Reading a nanobody interface on a bacterial N-acetyltransferase

The surface this nanobody covers on a bacterial N-acetyltransferase is made largely of strands and neighbouring loops. It offers backbone groups for hydrogen bonding alongside polar and hydrophobic side chains. Every structure and binding outcome here comes from prediction, with nothing measured.

Target: MPYPIHHQEEDSKGAFYVEKLGQRIAEMTYSRTNASMIIIDHTDVDESLRGEGVGRQLLDALVAWARSSGTKVLPLCPFAKAQFGKDASIRDVLV

Starting nanobody: EVQLVESGGGVVQPGGSLRLSCVASRIIKGNKVMAWYRQTPGNQRDWLATITYGGETYYADSVKGRFTVSRDNAKNTVYLQMNSLRPEDTALYYCRDIKEDYWGQGTLVTVSS

A model of the two together, with the target as the first chain:
């Protein structure tokens, strides 16, 4: 399902997320440590989206944003950590 | 409400060492990610180090090899061991609970001959 990915940051917390009918059905959340660094702390994808690769789509959007904004990423959530472990092509944004 | 209290700051000569402590007033269940920052007058707080509840550590390039973060979860305490101190390490040092966004009041470190 081609849901657009949204990005929101308020104060030191942010998320990349997918909405359906005004509700977040998938999200990757982060906490900002400074102007140039974030920690990915959680990934949650509704069961109805399981198997559609939404978690990786959220990560890819986050990585693209991190590249364009000069932001470095510390992936502490298990899903994100595993993706960076499997894929050298996105490790350029790692702390 | 959780309070974070830093201690261990003081005056030290270049090349010296100090160990800072950060004590949380209550144990908070869950994944606590704690960090150390420092601040000089007129500047933003600079991130120095992060430690996860499980003990994984991460450092800013400026302090790698000189500073070590550790924790004692039984005492609700996080430590920052600072070695090979330089005058540019002079700052107010803060600990922070990253997820809950709590900060301590800071402890002053002065490195001067």

Residues are numbered sequentially along each chain, not by an antibody scheme. All substitutions are in the binder, mostly in its recognition loops, CDR1 to CDR3. Each round is compared with the working design, the best so far.

Round 1. Problem: What does T52S in CDR2 do? Solution: Predicted binding is essentially unchanged. Binder Thr52 rests against target Leu76, and serine keeps its hydroxyl but lacks its methyl. The variant cannot be placed reliably, so whether the contact survives is unknown. The starting design stays.

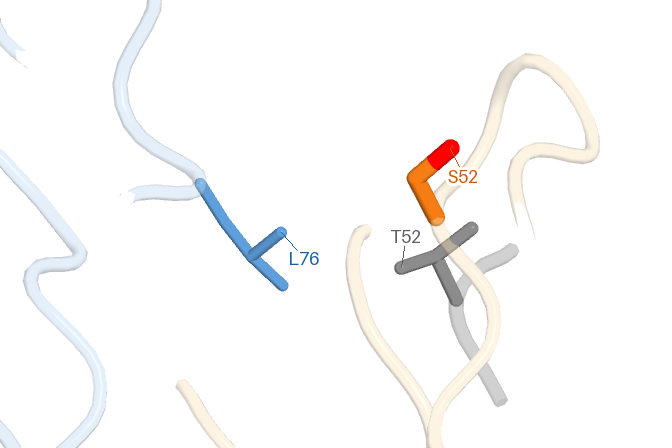
T52S beside target Leu76, with the old side chain gray, the new one orange and target residues blue. Here and below, any dashes link polar atoms that lie close in one sampled model; the text goes by what most predictions agree on, which may be fewer bonds.

Round 2. Problem: How does T50Y/I98E, spanning CDR2 and CDR3, fare? Solution: It is predicted to bind worse. Binder Thr50 grazes target Ile39, while binder Ile98 leans on Ile39 and makes a backbone hydrogen bond to target Lys13. No dependable pose emerges. Added bulk or a charge beside that hydrophobic residue could be responsible.

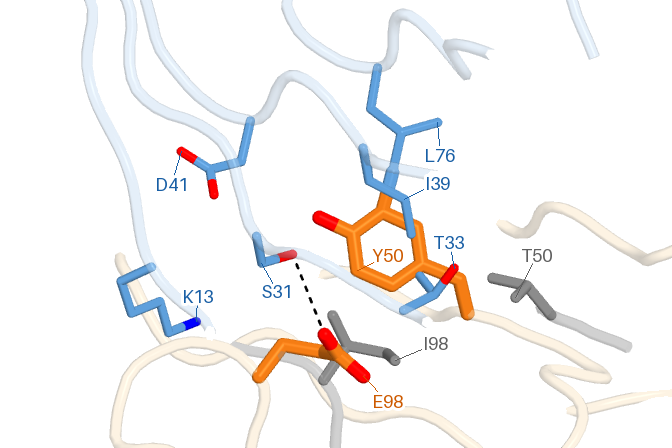
T50Y/I98E with target Lys13, Thr33 and Ile39.

Round 3. Problem: What follows from R96Y in CDR3? Solution: Predicted affinity is lower. Binder Arg96 hydrogen-bonds to the backbone of target Arg32. The variant's placement is uncertain, but a rigid ring probably cannot reproduce the reach and hydrogen-bond donors of arginine.

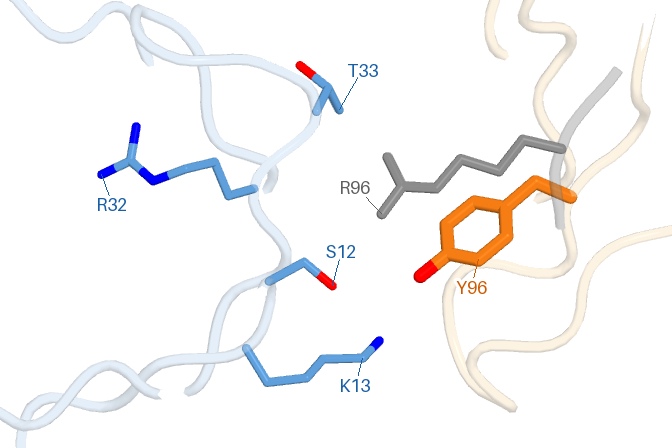
R96Y with target Ser12, Arg32 and Thr33.

Round 4. Problem: What is the effect of I98R alone? Solution: Predicted binding is reduced. The compact isoleucine against target Ile39 becomes long and positively charged, which may fit poorly there. With no trustworthy pose, the fate of the backbone bond to target Lys13 is unclear.

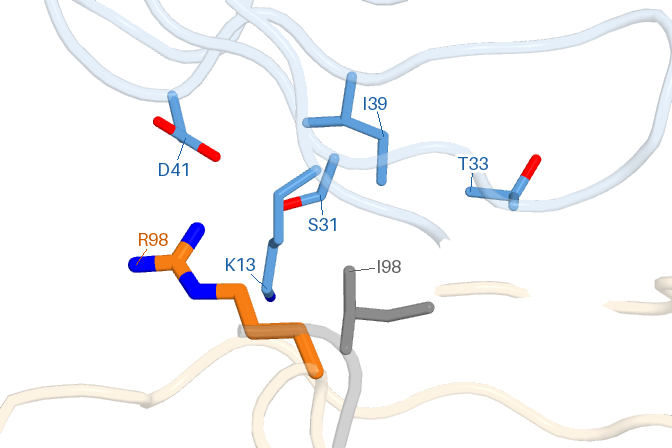
I98R laid onto the working design's pose, with target Lys13, Thr33 and Ile39.

Round 5. Problem: How does the chemically conservative pair Y58F/R96K, in CDR2 and CDR3, compare? Solution: The pair is predicted to bind worse. Binder Tyr58, lying against target Leu74 and Leu76, loses its hydroxyl. Lysine keeps the charge at 96 but not the guanidinium group suited to bonding with the target Arg32 backbone. The pose is unresolved, and either change could be at fault.

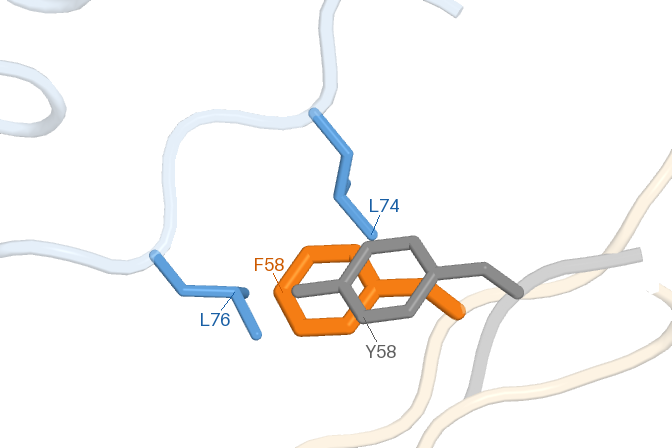
Y58F with target Leu74 and Leu76.

Round 6. Problem: What happens with Y58W/K99L, in the same two loops? Solution: Predicted binding is greatly improved. Binder Trp58 keeps the contact with target Leu74 but not Leu76. Binder Leu99 retains the backbone bond to target Lys13 and adds packing against target Asp41. Removing a positive charge near Lys13 may help, though neither substitution is tested alone. This becomes the working design.

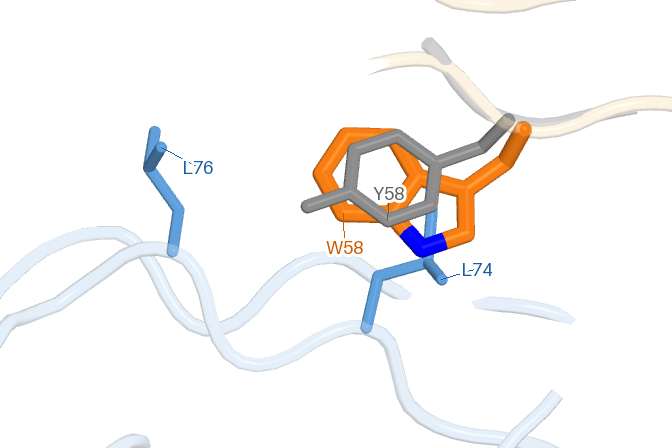
Y58W with target Leu74 and Leu76.

Round 7. Problem: What does V33T/L99G, in CDR1 and CDR3, do? Solution: Predicted affinity is much lower, and the binder finds no clear position. Threonine puts a hydroxyl where binder Val33 meets the hydrophobic target Leu76. Glycine removes the side chain lying on target Asp41 and may loosen the loop. Both are plausible costs.

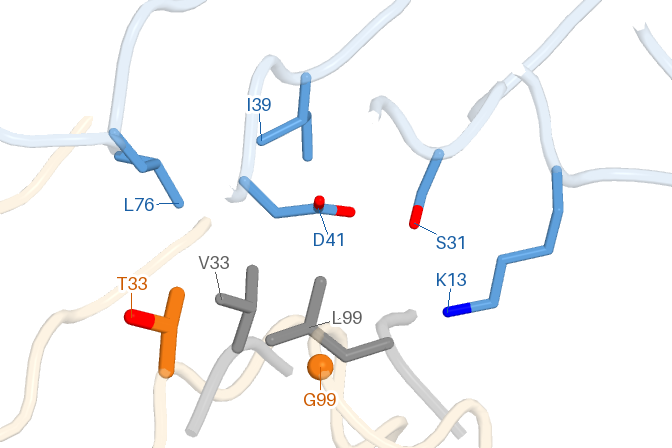
V33T/L99G with target Lys13, Asp41 and Leu76.

Round 8. Problem: Does G30P in CDR1 matter? Solution: Predicted binding stays about the same. Neither glycine nor proline makes a persistent contact with the target, and the loop apparently tolerates the stiffer backbone. The working design keeps Gly30.

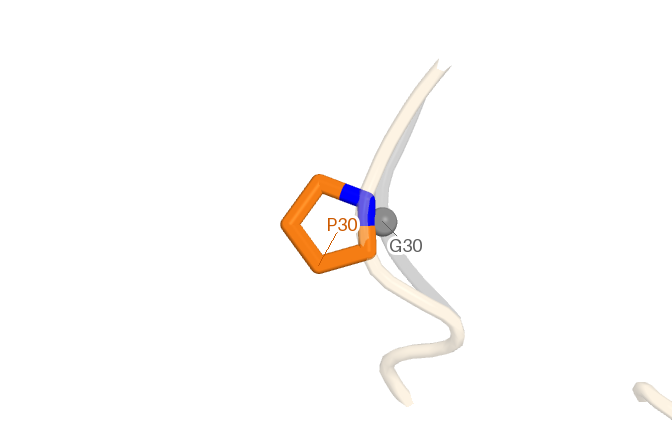
G30P, with no target residue close enough to draw.

Round 9. Problem: How does I98L/L99N fare in CDR3? Solution: It is predicted to bind far worse. Both original residues bond through their backbones to target Lys13. Leucine shifts the branch point beside target Ile39, and asparagine replaces the hydrocarbon against target Asp41 with an amide. Either might unsettle the loop, but the model is too uncertain to say.

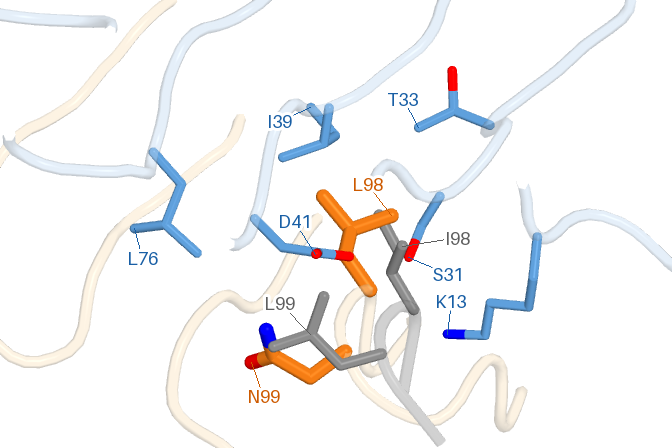
I98L/L99N with target Lys13, Ile39 and Asp41.

Round 10. Problem: What comes of W58P in CDR2? Solution: Predicted binding is improved. Binder Pro58 touches target Leu74 just as tryptophan does, while binder Ile98 loses target Ile39 and now lies against target Thr33. These contacts do not explain the gain, though they suggest a large ring is unnecessary at 58. Pro58 joins the working design.

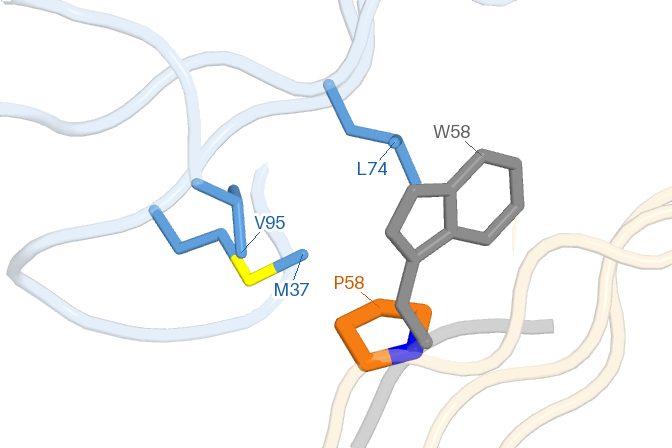
W58P with target Met37, Leu74 and Val95.

Round 11. Problem: What is the result of P58L/I98T? Solution: Predicted affinity falls sharply. Binder Leu58 still meets target Leu74. Binder Thr98, however, only brushes target Lys13 and Ser31, losing the backbone bond to Lys13 and the packing on target Thr33. That points toward position 98, although the pair is not separated.

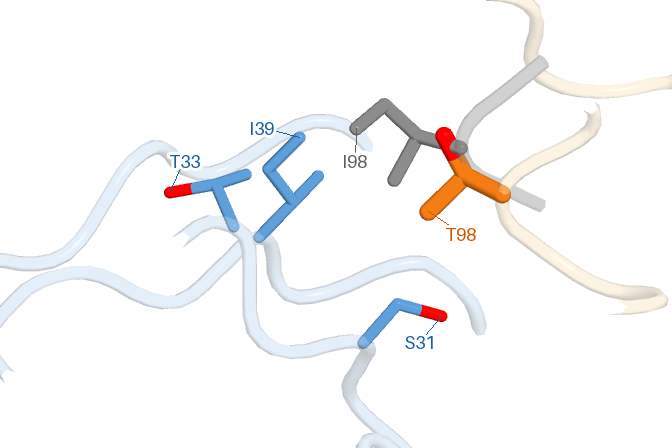
I98T with target Ser31, Thr33 and Ile39.

Round 12. Problem: How does I98F/L99R compare? Solution: Predicted binding is strongly reduced, with no reliable pose. Phenylalanine may crowd target Thr33. Arginine could in principle pair with target Asp41, but it also returns a positive charge to the neighbourhood of target Lys13, where both binder positions normally make backbone bonds.

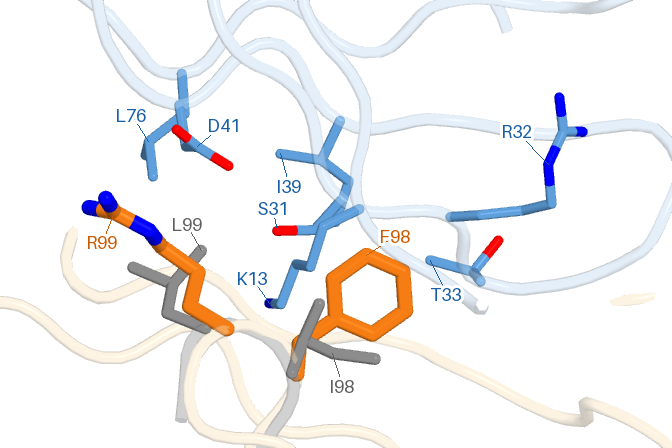
I98F/L99R laid onto the working design's pose, with target Lys13, Thr33 and Asp41.

Round 13. Problem: What does P58I/L99I do? Solution: Predicted affinity is roughly level. Binder Ile58 touches target Leu74 and Val95, binder Ile99 preserves the contacts with target Lys13 and Asp41, and binder Ile98 regains target Ile39. Similar hydrophobic side chains seem acceptable, but the extra contacts bring no evident benefit. The working design stands.

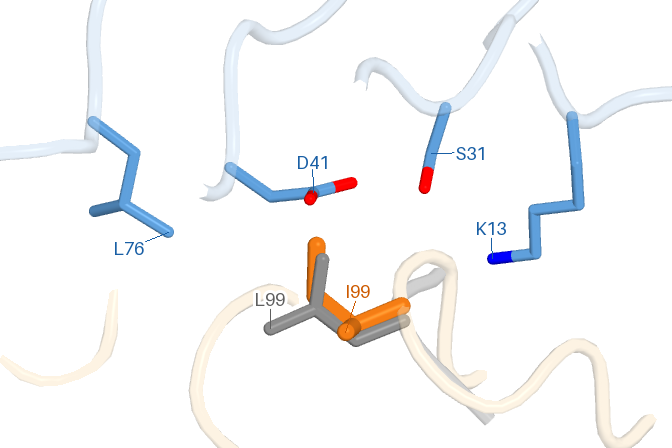
L99I with target Lys13, Ser31 and Asp41.

Round 14. Problem: What follows from T50Q/T52D in CDR2? Solution: The variant is predicted to bind worse. Binder Gln50 only skims target Thr33, Met37, Ile39 and Leu74, and binder Asp52 gives up threonine's contact with target Leu76. Binder Ile98 regains target Ile39, yet this mostly hydrophobic patch probably suits an amide and a carboxylate poorly.

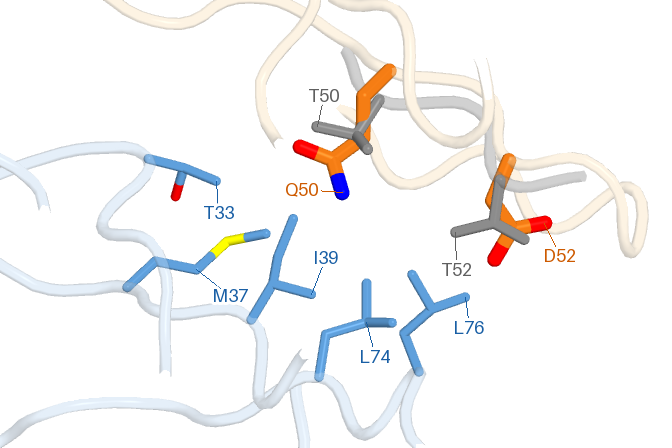
T50Q/T52D with target Met37, Ile39, Leu74 and Leu76.

Round 15. Problem: How does R96S/I98A fare? Solution: Predicted affinity is far lower. Serine is probably too short to reach the target Arg32 backbone, and alanine offers little to target Thr33. The complex is poorly defined, so these losses are inferred.

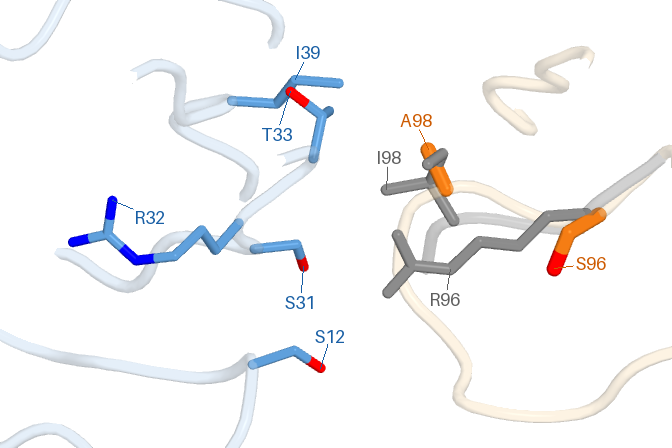
R96S/I98A laid onto the working design's pose, with target Arg32, Thr33 and Ile39.

Round 16. Problem: What happens with G30P/I98Q? Solution: The variant is predicted to bind better. Binder Gln98 keeps the backbone bond to target Lys13 and adds hydrogen bonds to target Ser31, including its backbone, and Thr33. It also nestles against Ser31, Thr33 and target Ile39, while binder Val33 leaves target Leu76. Pro30 still has no lasting contact and was neutral alone in an earlier background, so glutamine, whose amide both donates and accepts hydrogen bonds, is the likelier cause. Both substitutions enter the working design.

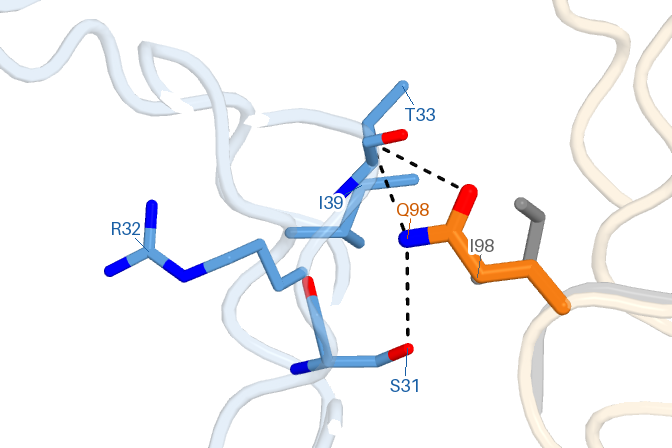
I98Q with target Ser31, Thr33 and Ile39.

Round 17. Problem: What is the effect of R96L/L99F? Solution: Predicted binding is heavily reduced. Binder Arg96 now hydrogen-bonds to target Ser12 as well as the target Arg32 backbone, which a leucine side chain cannot do. Phenylalanine may also be too bulky beside target Asp41. No settled pose is available to check either idea.

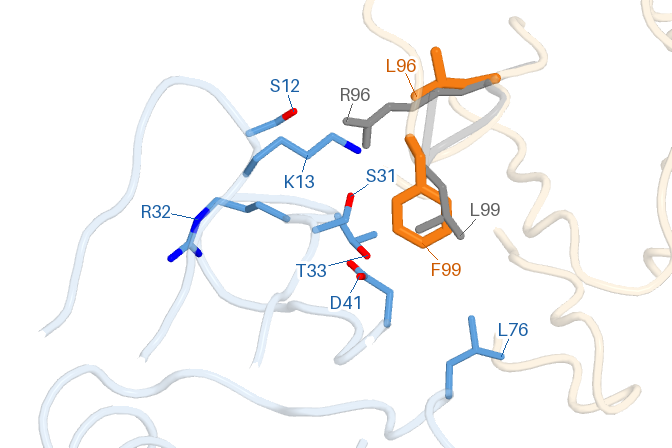
R96L/L99F laid onto the working design's pose, with target Ser12, Arg32 and Asp41.

Round 18. Problem: How does R96G/D101E in CDR3 compare? Solution: It is predicted to bind much worse, and its placement is doubtful. Glycine removes the side chain serving target Ser12 and Arg32. Glutamate keeps the charge of binder Asp101, but its extra length may disturb that residue's own hydrogen bond to Ser12.

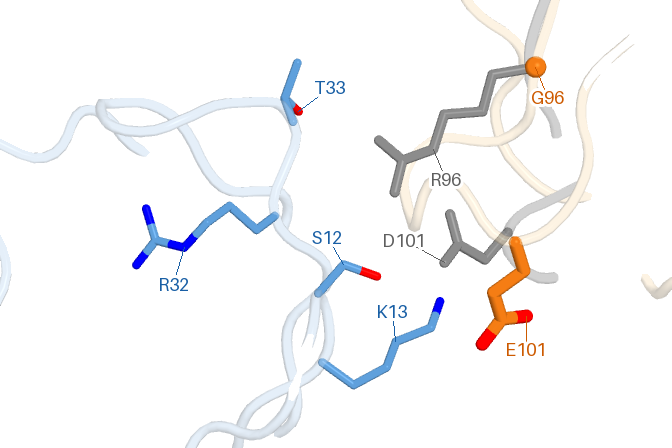
R96G/D101E laid onto the working design's pose, with target Ser12 and Arg32.

The best design overall comes from round 16 and carries G30P/Y58P/I98Q/K99L. Its predicted binding is greatly improved over the start, though the modelled interface is only moderately certain.

Final nanobody: EVQLVESGGGVVQPGGSLRLSCVASRIIKPNKVMAWYRQTPGNQRDWLATITYGGETPYADSVKGRFTVSRDNAKNTVYLQMNSLRPEDTALYYCRDQLEDYWGQGTLVTVSS

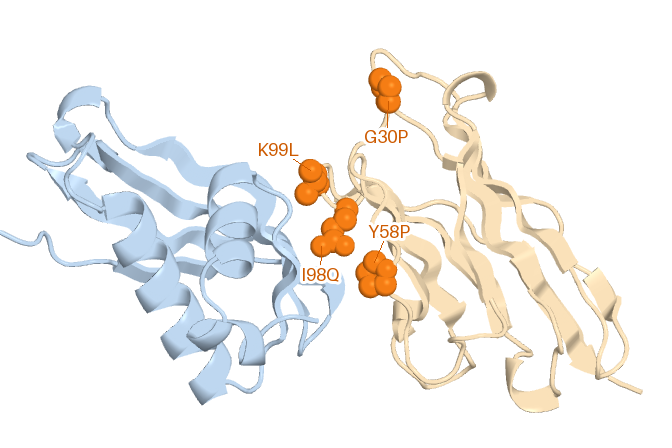
The whole final complex, with the target pale blue, the binder pale orange and side chains that differ from the start as orange spheres.

The predictions favor a CDR3 that hydrogen-bonds along target Ser12, Lys13 and Ser31 to Thr33. Binder Arg96 and Asp101 serve Ser12, with Arg96 also reaching the Arg32 backbone. Position 98 does best with glutamine, which combines packing with neutral hydrogen bonding. Position 99 suits leucine or isoleucine against target Asp41, with the backbone bond to Lys13 intact.

Beside this polar region, the models favor uncharged packing: binder Val33 on target Ile39, binder Trp47 on target Thr33 and Met37, and binder Thr52 and Tyr53 on target Leu76. Binder Tyr37 adds a hydrogen bond to the target Thr33 backbone, although Tyr37, Trp47 and Tyr53 are never varied. Proline or isoleucine serves at binder position 58, and position 30 appears tolerant.

The predictions argue against replacing binder Arg96, putting charged, aromatic or small residues at 98, departing from a branched hydrocarbon at 99, or adding bulk or charge at 50 and 52. Most of these warnings rest on paired substitutions, with only R96Y and I98R showing lower predicted affinity on their own.